Substitutions in a minibinder against a STAS/SEC14 domain-containing protein

The target was a STAS/SEC14 domain-containing protein from Actinomycetota, or possibly one domain of it. Its site combined helices, strands and loops, with nonpolar side chains among charged ones. All structures and binding outcomes here were computed, not measured, and may be mistaken.

Target sequence: MPATVVYDAPGEVSVRFDEDAAEILVTWTRFGDETVFKACLDVQADLVGSGRARIVIVDTADSTGVPSAKDLDHLTRFVFPRYREGGLEAILTVVPRSARTKMGAMRWVRSGSMWRFPMYEVASVEDARAVIAEKHARSSVS

Starting 68-residue binder: SSEELIKKGEELKSKLNELIKEGIIEPEEAWFLFLLIAMIEVKELSEGAKKEIVEYVEKVVEIIKKGN

In silico complex, binder last:
Amino acid sequence: MPATVVYDAPGEVSVRFDEDAAEILVTWTRFGDETVFKACLDVQADLVGSGRARIVIVDTADSTGVPSAKDLDHLTRFVFPRYREGGLEAILTVVPRSARTKMGAMRWVRSGSMWRFPMYEVASVEDARAVIAEKHARSSVS
Amino acid sequence: SSEELIKKGEELKSKLNELIKEGIIEPEEAWFLFLLIAMIEVKELSEGAKKEIVEYVEKVVEIIKKGN
Repeated sequence: MPATVVYDAPGEVSVRFDEDAAEILVTWTRFGDETVFKACLDVQADLVGSGRARIVIVDTADSTGVPSAKDLDHLTRFVFPRYREGGLEAILTVVPRSARTKMGAMRWVRSGSMWRFPMYEVASVEDARAVIAEKHARSSVS
Repeated sequence: SSEELIKKGEELKSKLNELIKEGIIEPEEAWFLFLLIAMIEVKELSEGAKKEIVEYVEKVVEIIKKGN
């Protein structure tokens, strides 16, 4: 399954897109650059908004730094609405390993009418893909 | 109400910041929780969705406190 790199800011973030799986994998190394954050997320919003991507996996397992208040505002007021309009199936966030140990949460699902897509908190990319497989199995049973 | 949920969100932010200041958690471990709290102010989210956010973040804060 060849995924292509659609955005890259070395030392900060990369975004790979697997067109066959309709899956974005964004891997964060370091937060804190608001210009990079906006450019990175706008690429993802375009892929989802155009219907090309239906799954977003956000890998922050080994990241440092934090998104700024401006970054979070961009997510909630612009990116997530674009995801909803594009019919995103799920966003899954891989949390830092130490957060998993301290917080105990392996997976969180927001159901119902939030953005019209669930948001998951998972322990690994492998877990994210397992969640996706479970979701597809439930939906495709006929 | 939304006003009550926004107030609870502010209280949760304060609790998370205290945990960070005390060195119990790192900022990188908490930013996803701050994102969830920020969503409480989004008009398009239902009151039920905002309640789910509050309940989840409250649960996580409790887990963190019990572990320390």

The binder's second helix made most of the contacts, assisted by its third. Each trial altered the template, meaning the best design up to that point.

Trial 1 put methionine in place of Glu28, which hydrogen-bonded to the backbone of target Gly65, and lysine in place of Glu29, which hydrogen-bonded to target Ser98 and formed a salt bridge with Lys102. Predicted affinity decreased sharply. No reliable pose emerged, possibly because both polar attachments were lost.

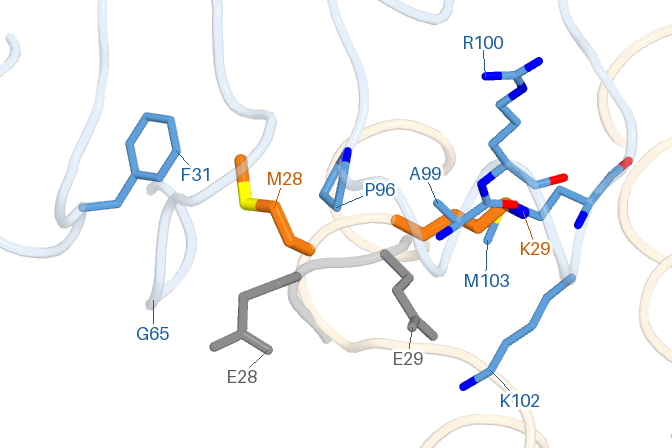
Met28 and Lys29, overlaid on the template's pose near target Gly65 and Lys102, with old side chains gray, new ones orange and target residues blue. Each close-up shows one of several predicted models, with close polar atoms joined by dashes; the text counts only contacts that most of the models share.

Trial 2 tested glutamine in place of Glu29, the partner of target Lys102. The variant ranked lower, and its placement was uncertain. Glutamine retains glutamate's size and can hydrogen-bond, suggesting that the negative charge mattered.

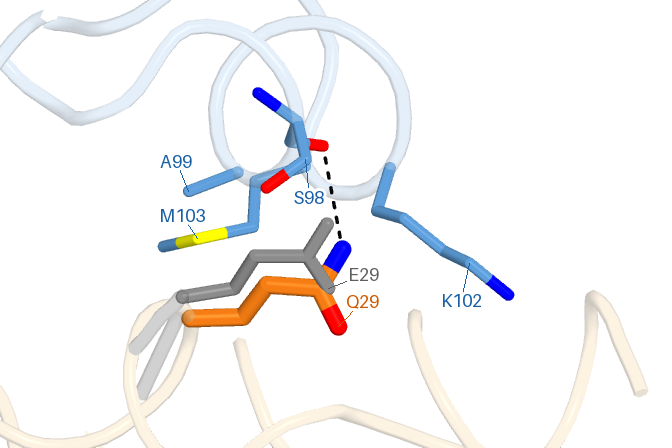
Glutamine at binder position 29, with target Ser98 and Lys102.

Trial 3 introduced arginine in place of Glu29, again beside target Ser98 and Lys102. By the model, binding became much less likely. The pose was unresolved, but repulsion from that lysine may have compounded the loss of the salt bridge.

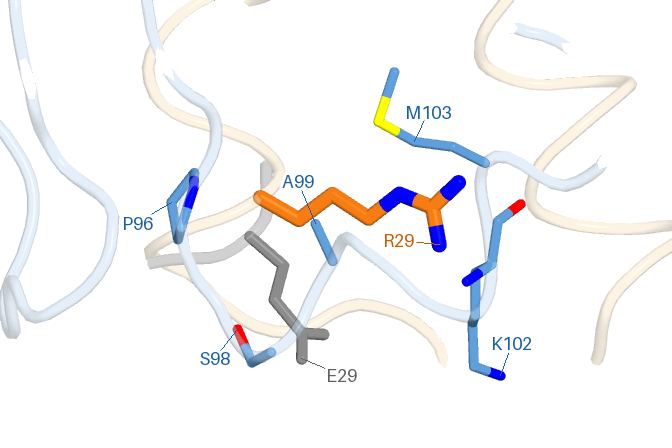
Arginine at binder position 29, with target Ser98, Ala99 and Lys102.

In trial 4, lysine stood in place of Glu28, which lay against target Thr64 and Gly65. The ranking was essentially unchanged. Lysine only grazed that loop and target Pro96, so the glutamate's hydrogen bond appeared dispensable.

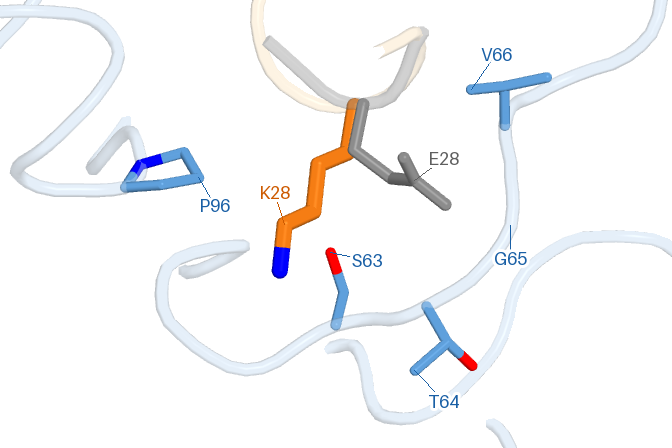
Lysine at binder position 28, with target Thr64, Gly65 and Pro96.

Trial 5 combined tryptophan in place of Glu29, the acid facing target Lys102, with aspartate in place of Ala49, which had no stable contact. The modelled interface deteriorated greatly, leaving no dependable pose. Losing the salt bridge was a plausible cause, although the aspartate could have contributed.

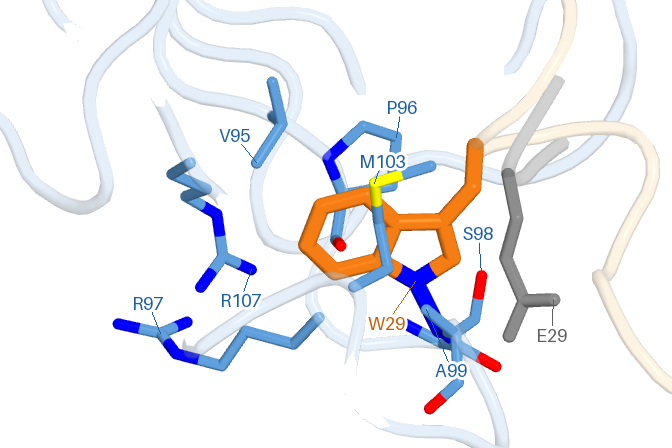
Tryptophan at binder position 29, with target Ser98, Ala99 and Met103.

Trial 6 put arginine in place of Leu33, which rested on target Met103, and serine in place of Glu44, which lacked a steady partner. Predicted affinity decreased, and the binder could not be placed reliably. A charge beside the nonpolar methionine may have been unfavorable, but neither substitution was tested alone.

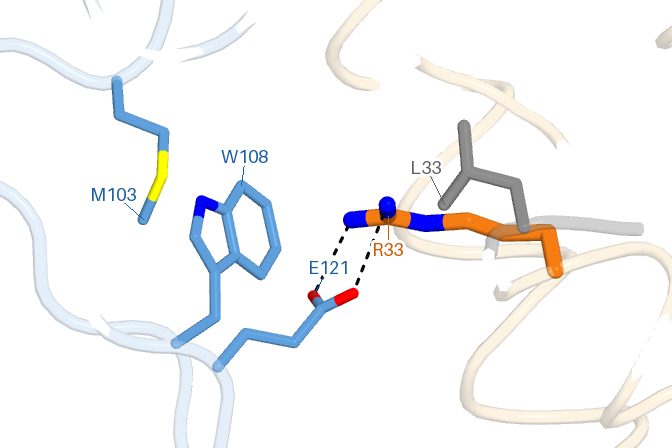
Arginine at binder position 33, with target Met103, Trp108 and Glu121.

Trial 7 used glutamine in place of Glu28 and tryptophan in place of Glu29, the hydrogen-bond partners of target Gly65 and Ser98 respectively. This design ranked far lower and had no trustworthy pose. The earlier single substitutions pointed to position 29 as the likelier cause.

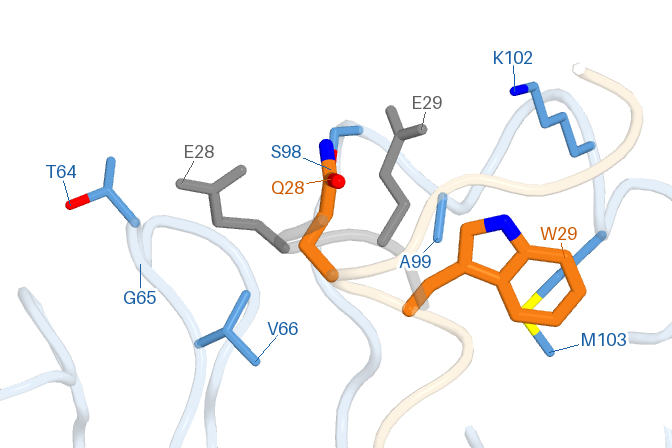
Binder Gln28 and Trp29, with target Gly65, Ser98 and Lys102.

Trial 8 introduced isoleucine in place of Pro27 and phenylalanine in place of both Tyr56 and Ile63. The proline had brushed target Val66, the tyrosine had touched target Trp108 and hydrogen-bonded to Glu121, and Ile63 had contacted target Met103. The combination was predicted to weaken binding. Removing the tyrosine hydroxyl may have mattered, though simultaneous changes and an uncertain pose prevented attribution.

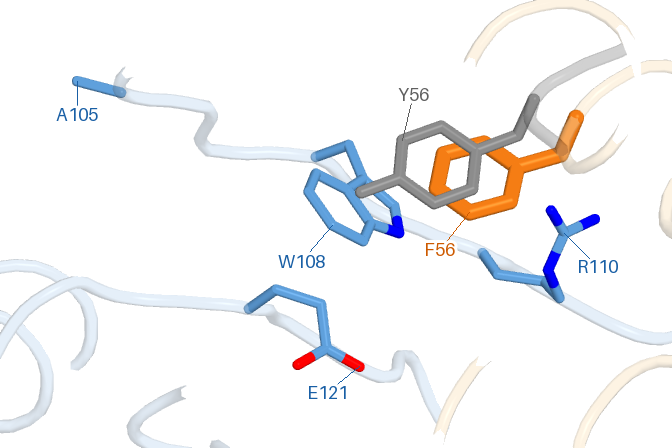
Phenylalanine at binder position 56, with target Trp108 and Glu121.

Trial 9 examined tyrosine in place of Glu29, which met target Ser98, Ala99 and Lys102. A large decrease in predicted affinity followed, with no settled pose. A bulky neutral ring presumably could not replace the carboxylate's interactions.

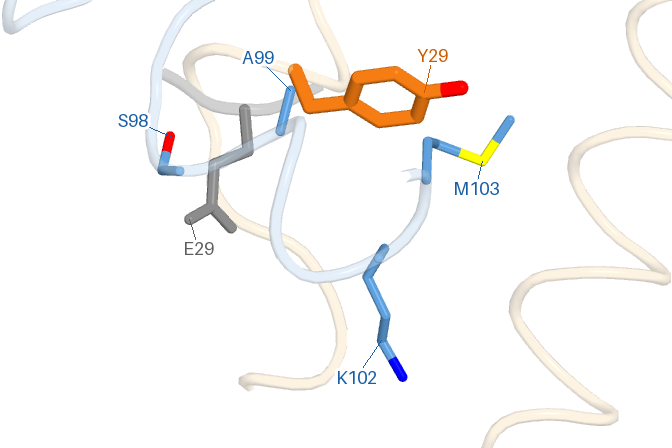
Tyrosine at binder position 29, with target Ser98 and Lys102.

Trial 10 paired aspartate in place of the unengaged Glu44 with phenylalanine in place of Ile64, a neighbor of target Met103. Predicted affinity held about level. Asp44 formed a salt bridge with target Arg84 and Phe64 kept the methionine contact, but binder Leu33 lost its own, perhaps offsetting any gain.

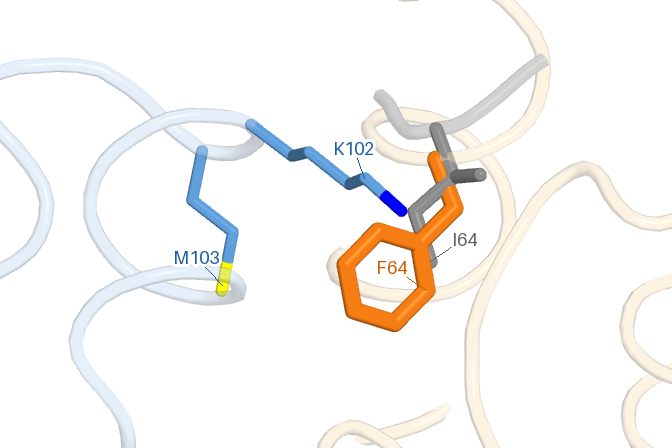
Phenylalanine at binder position 64, with target Lys102 and Met103.

Trial 11 put asparagine in place of Glu26, which grazed target Lys102, aspartate in place of the unpartnered Glu44, and alanine in place of Ile63, which touched target Met103. The variant ranked alongside the template. Asp44 met target Met114, Asn26 and Ala63 made only glancing contacts, and binder Leu33 left Met103. These gains and losses may have cancelled.

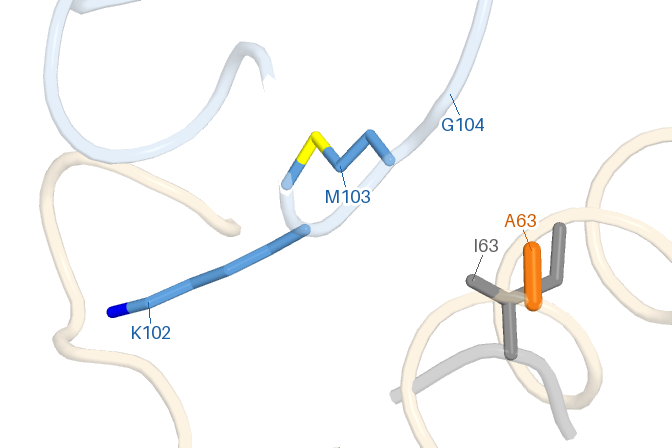
Alanine at binder position 63, with target Lys102 and Met103.

Trial 12 tested arginine in place of Ala38 and tryptophan in place of Glu44, neither original having a steady contact. The modelled interface improved, and this design became the template. Arg38 reached target Leu72, while Trp44 lay against target Phe80, Pro81 and Arg84. The pose shifted: binder Leu36 gained target Met119, while binder Leu33, Met39 and Val42 lost contacts. The larger side chains probably covered more of the target's helical surface, although their separate contributions were unknown.

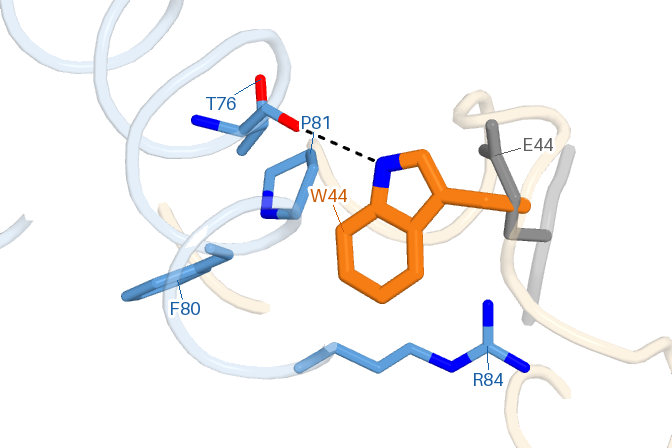
Tryptophan at binder position 44, with target Phe80, Pro81 and Arg84.

Trial 13 placed leucine in place of Ala49, a third-helix residue without a stable target contact. It was predicted to weaken binding greatly. Leucine found no steady partner either, so the contacts did not explain the result.

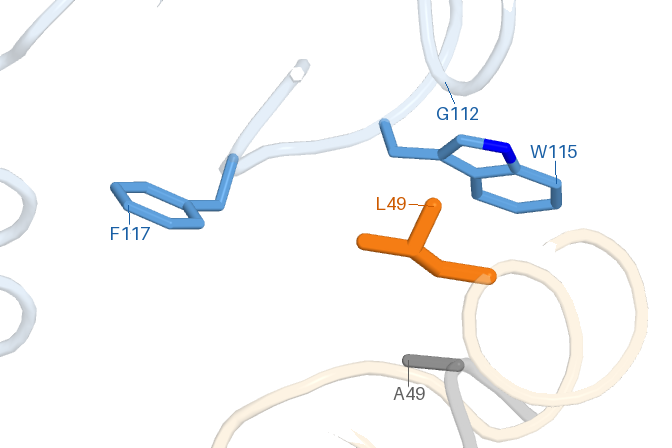
Leucine at binder position 49, with target Trp115 and Phe117.

Trial 14 combined tryptophan in place of Ile25, which now only brushed target Lys102, with threonine in place of the unengaged Ala49. The ranking scarcely moved. Trp25 spread over target Ala99, Lys102 and Met103, and Thr49 stayed unengaged. Binder Glu28 lost its hydrogen bond and Tyr56 its contact with target Trp108, possibly balancing the added packing.

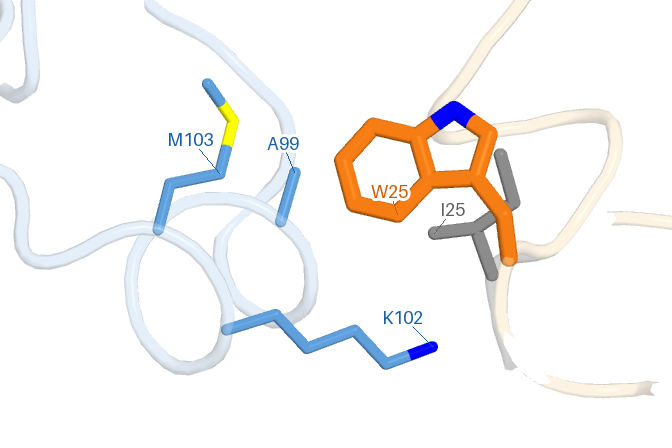
Tryptophan at binder position 25, with target Ala99, Lys102 and Met103.

Trial 15 used methionine in place of Val42, a loop residue in faint contact with target Thr76. Predicted affinity increased, and the substitution entered the template. Met42 settled against target Thr76 and Arg77, probably because its longer, flexible chain could reach them. Binder Leu33, Met39 and Ser46 gained contacts with target Met103, Met119 and Met114 respectively, while Arg38 left target Leu72.

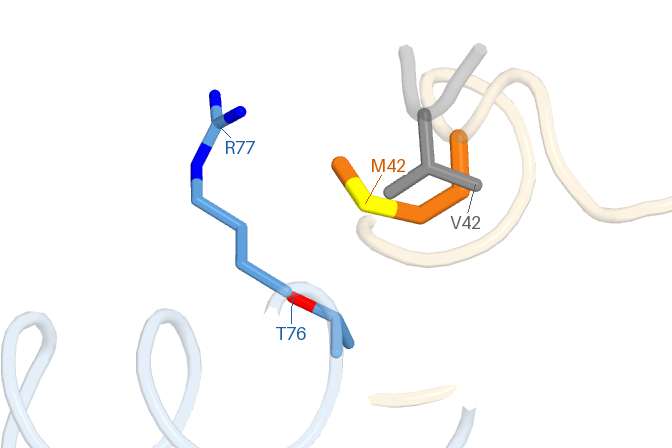
Methionine at binder position 42, with target Thr76 and Arg77.

Trial 16 put glutamate in place of Ser46, which touched target Met114, valine in place of Ile64, which touched target Met103, and asparagine in place of Gly67, which had no steady partner. The variant ranked higher, and all three substitutions were kept. Glu46 formed a salt bridge with target Arg84 and lay against Trp115, Val64 preserved the methionine contact, and Asn67 grazed target Lys102. The new charge pair was the likeliest explanation, but it was not isolated.

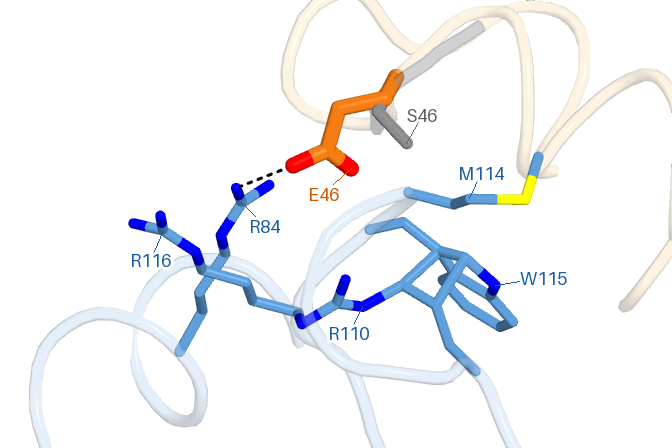
Glutamate at binder position 46, with target Arg84, Met114 and Trp115.

This design was the best overall, carrying Arg38, Met42, Trp44, Glu46, Val64 and Asn67. It ranked far higher than the start, and its interface was predicted with confidence.

Final sequence: SSEELIKKGEELKSKLNELIKEGIIEPEEAWFLFLLIRMIEMKWLEEGAKKEIVEYVEKVVEIVKKNN

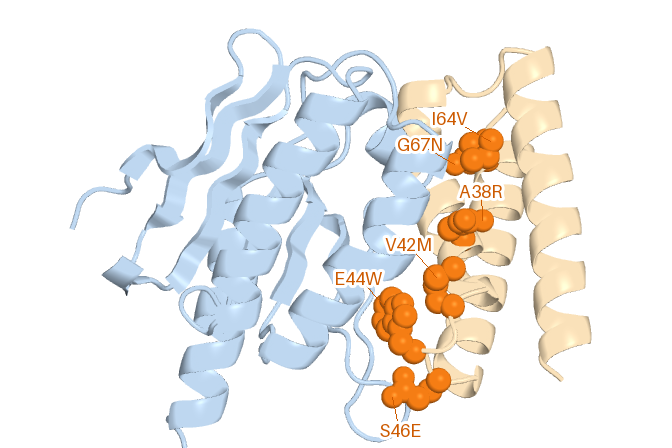
The final complex, with the target pale blue, the binder pale orange and substituted side chains as orange spheres.

The predictions favored a nonpolar core flanked by matched charges. In the binder's second helix, Trp31 met target Phe31 and Pro67, Leu35 met target Leu72, Leu75 and Phe80, and Phe32, Leu36 and Met39 gathered at target Met119, though none of these positions was varied. Nonpolar binder residues 25, 33, 60, 63 and 64 surrounded target Met103, with some tolerance for size at the last two, and binder Tyr56 offered a hydrogen bond to target Glu121.

The clearest predicted preference was for glutamate at binder position 29, facing target Ser98 and Lys102, whereas position 28 tolerated charge reversal. The favored designs also engaged the target helix spanning Asp73 to Arg84, through methionine at 42 and, within combined substitutions, arginine at 38, tryptophan at 44 and glutamate at 46. The predictions argued against neutral or positive replacements at 29, against leucine at 49 and, less certainly, against arginine at 33 or removal of the Tyr56 hydroxyl.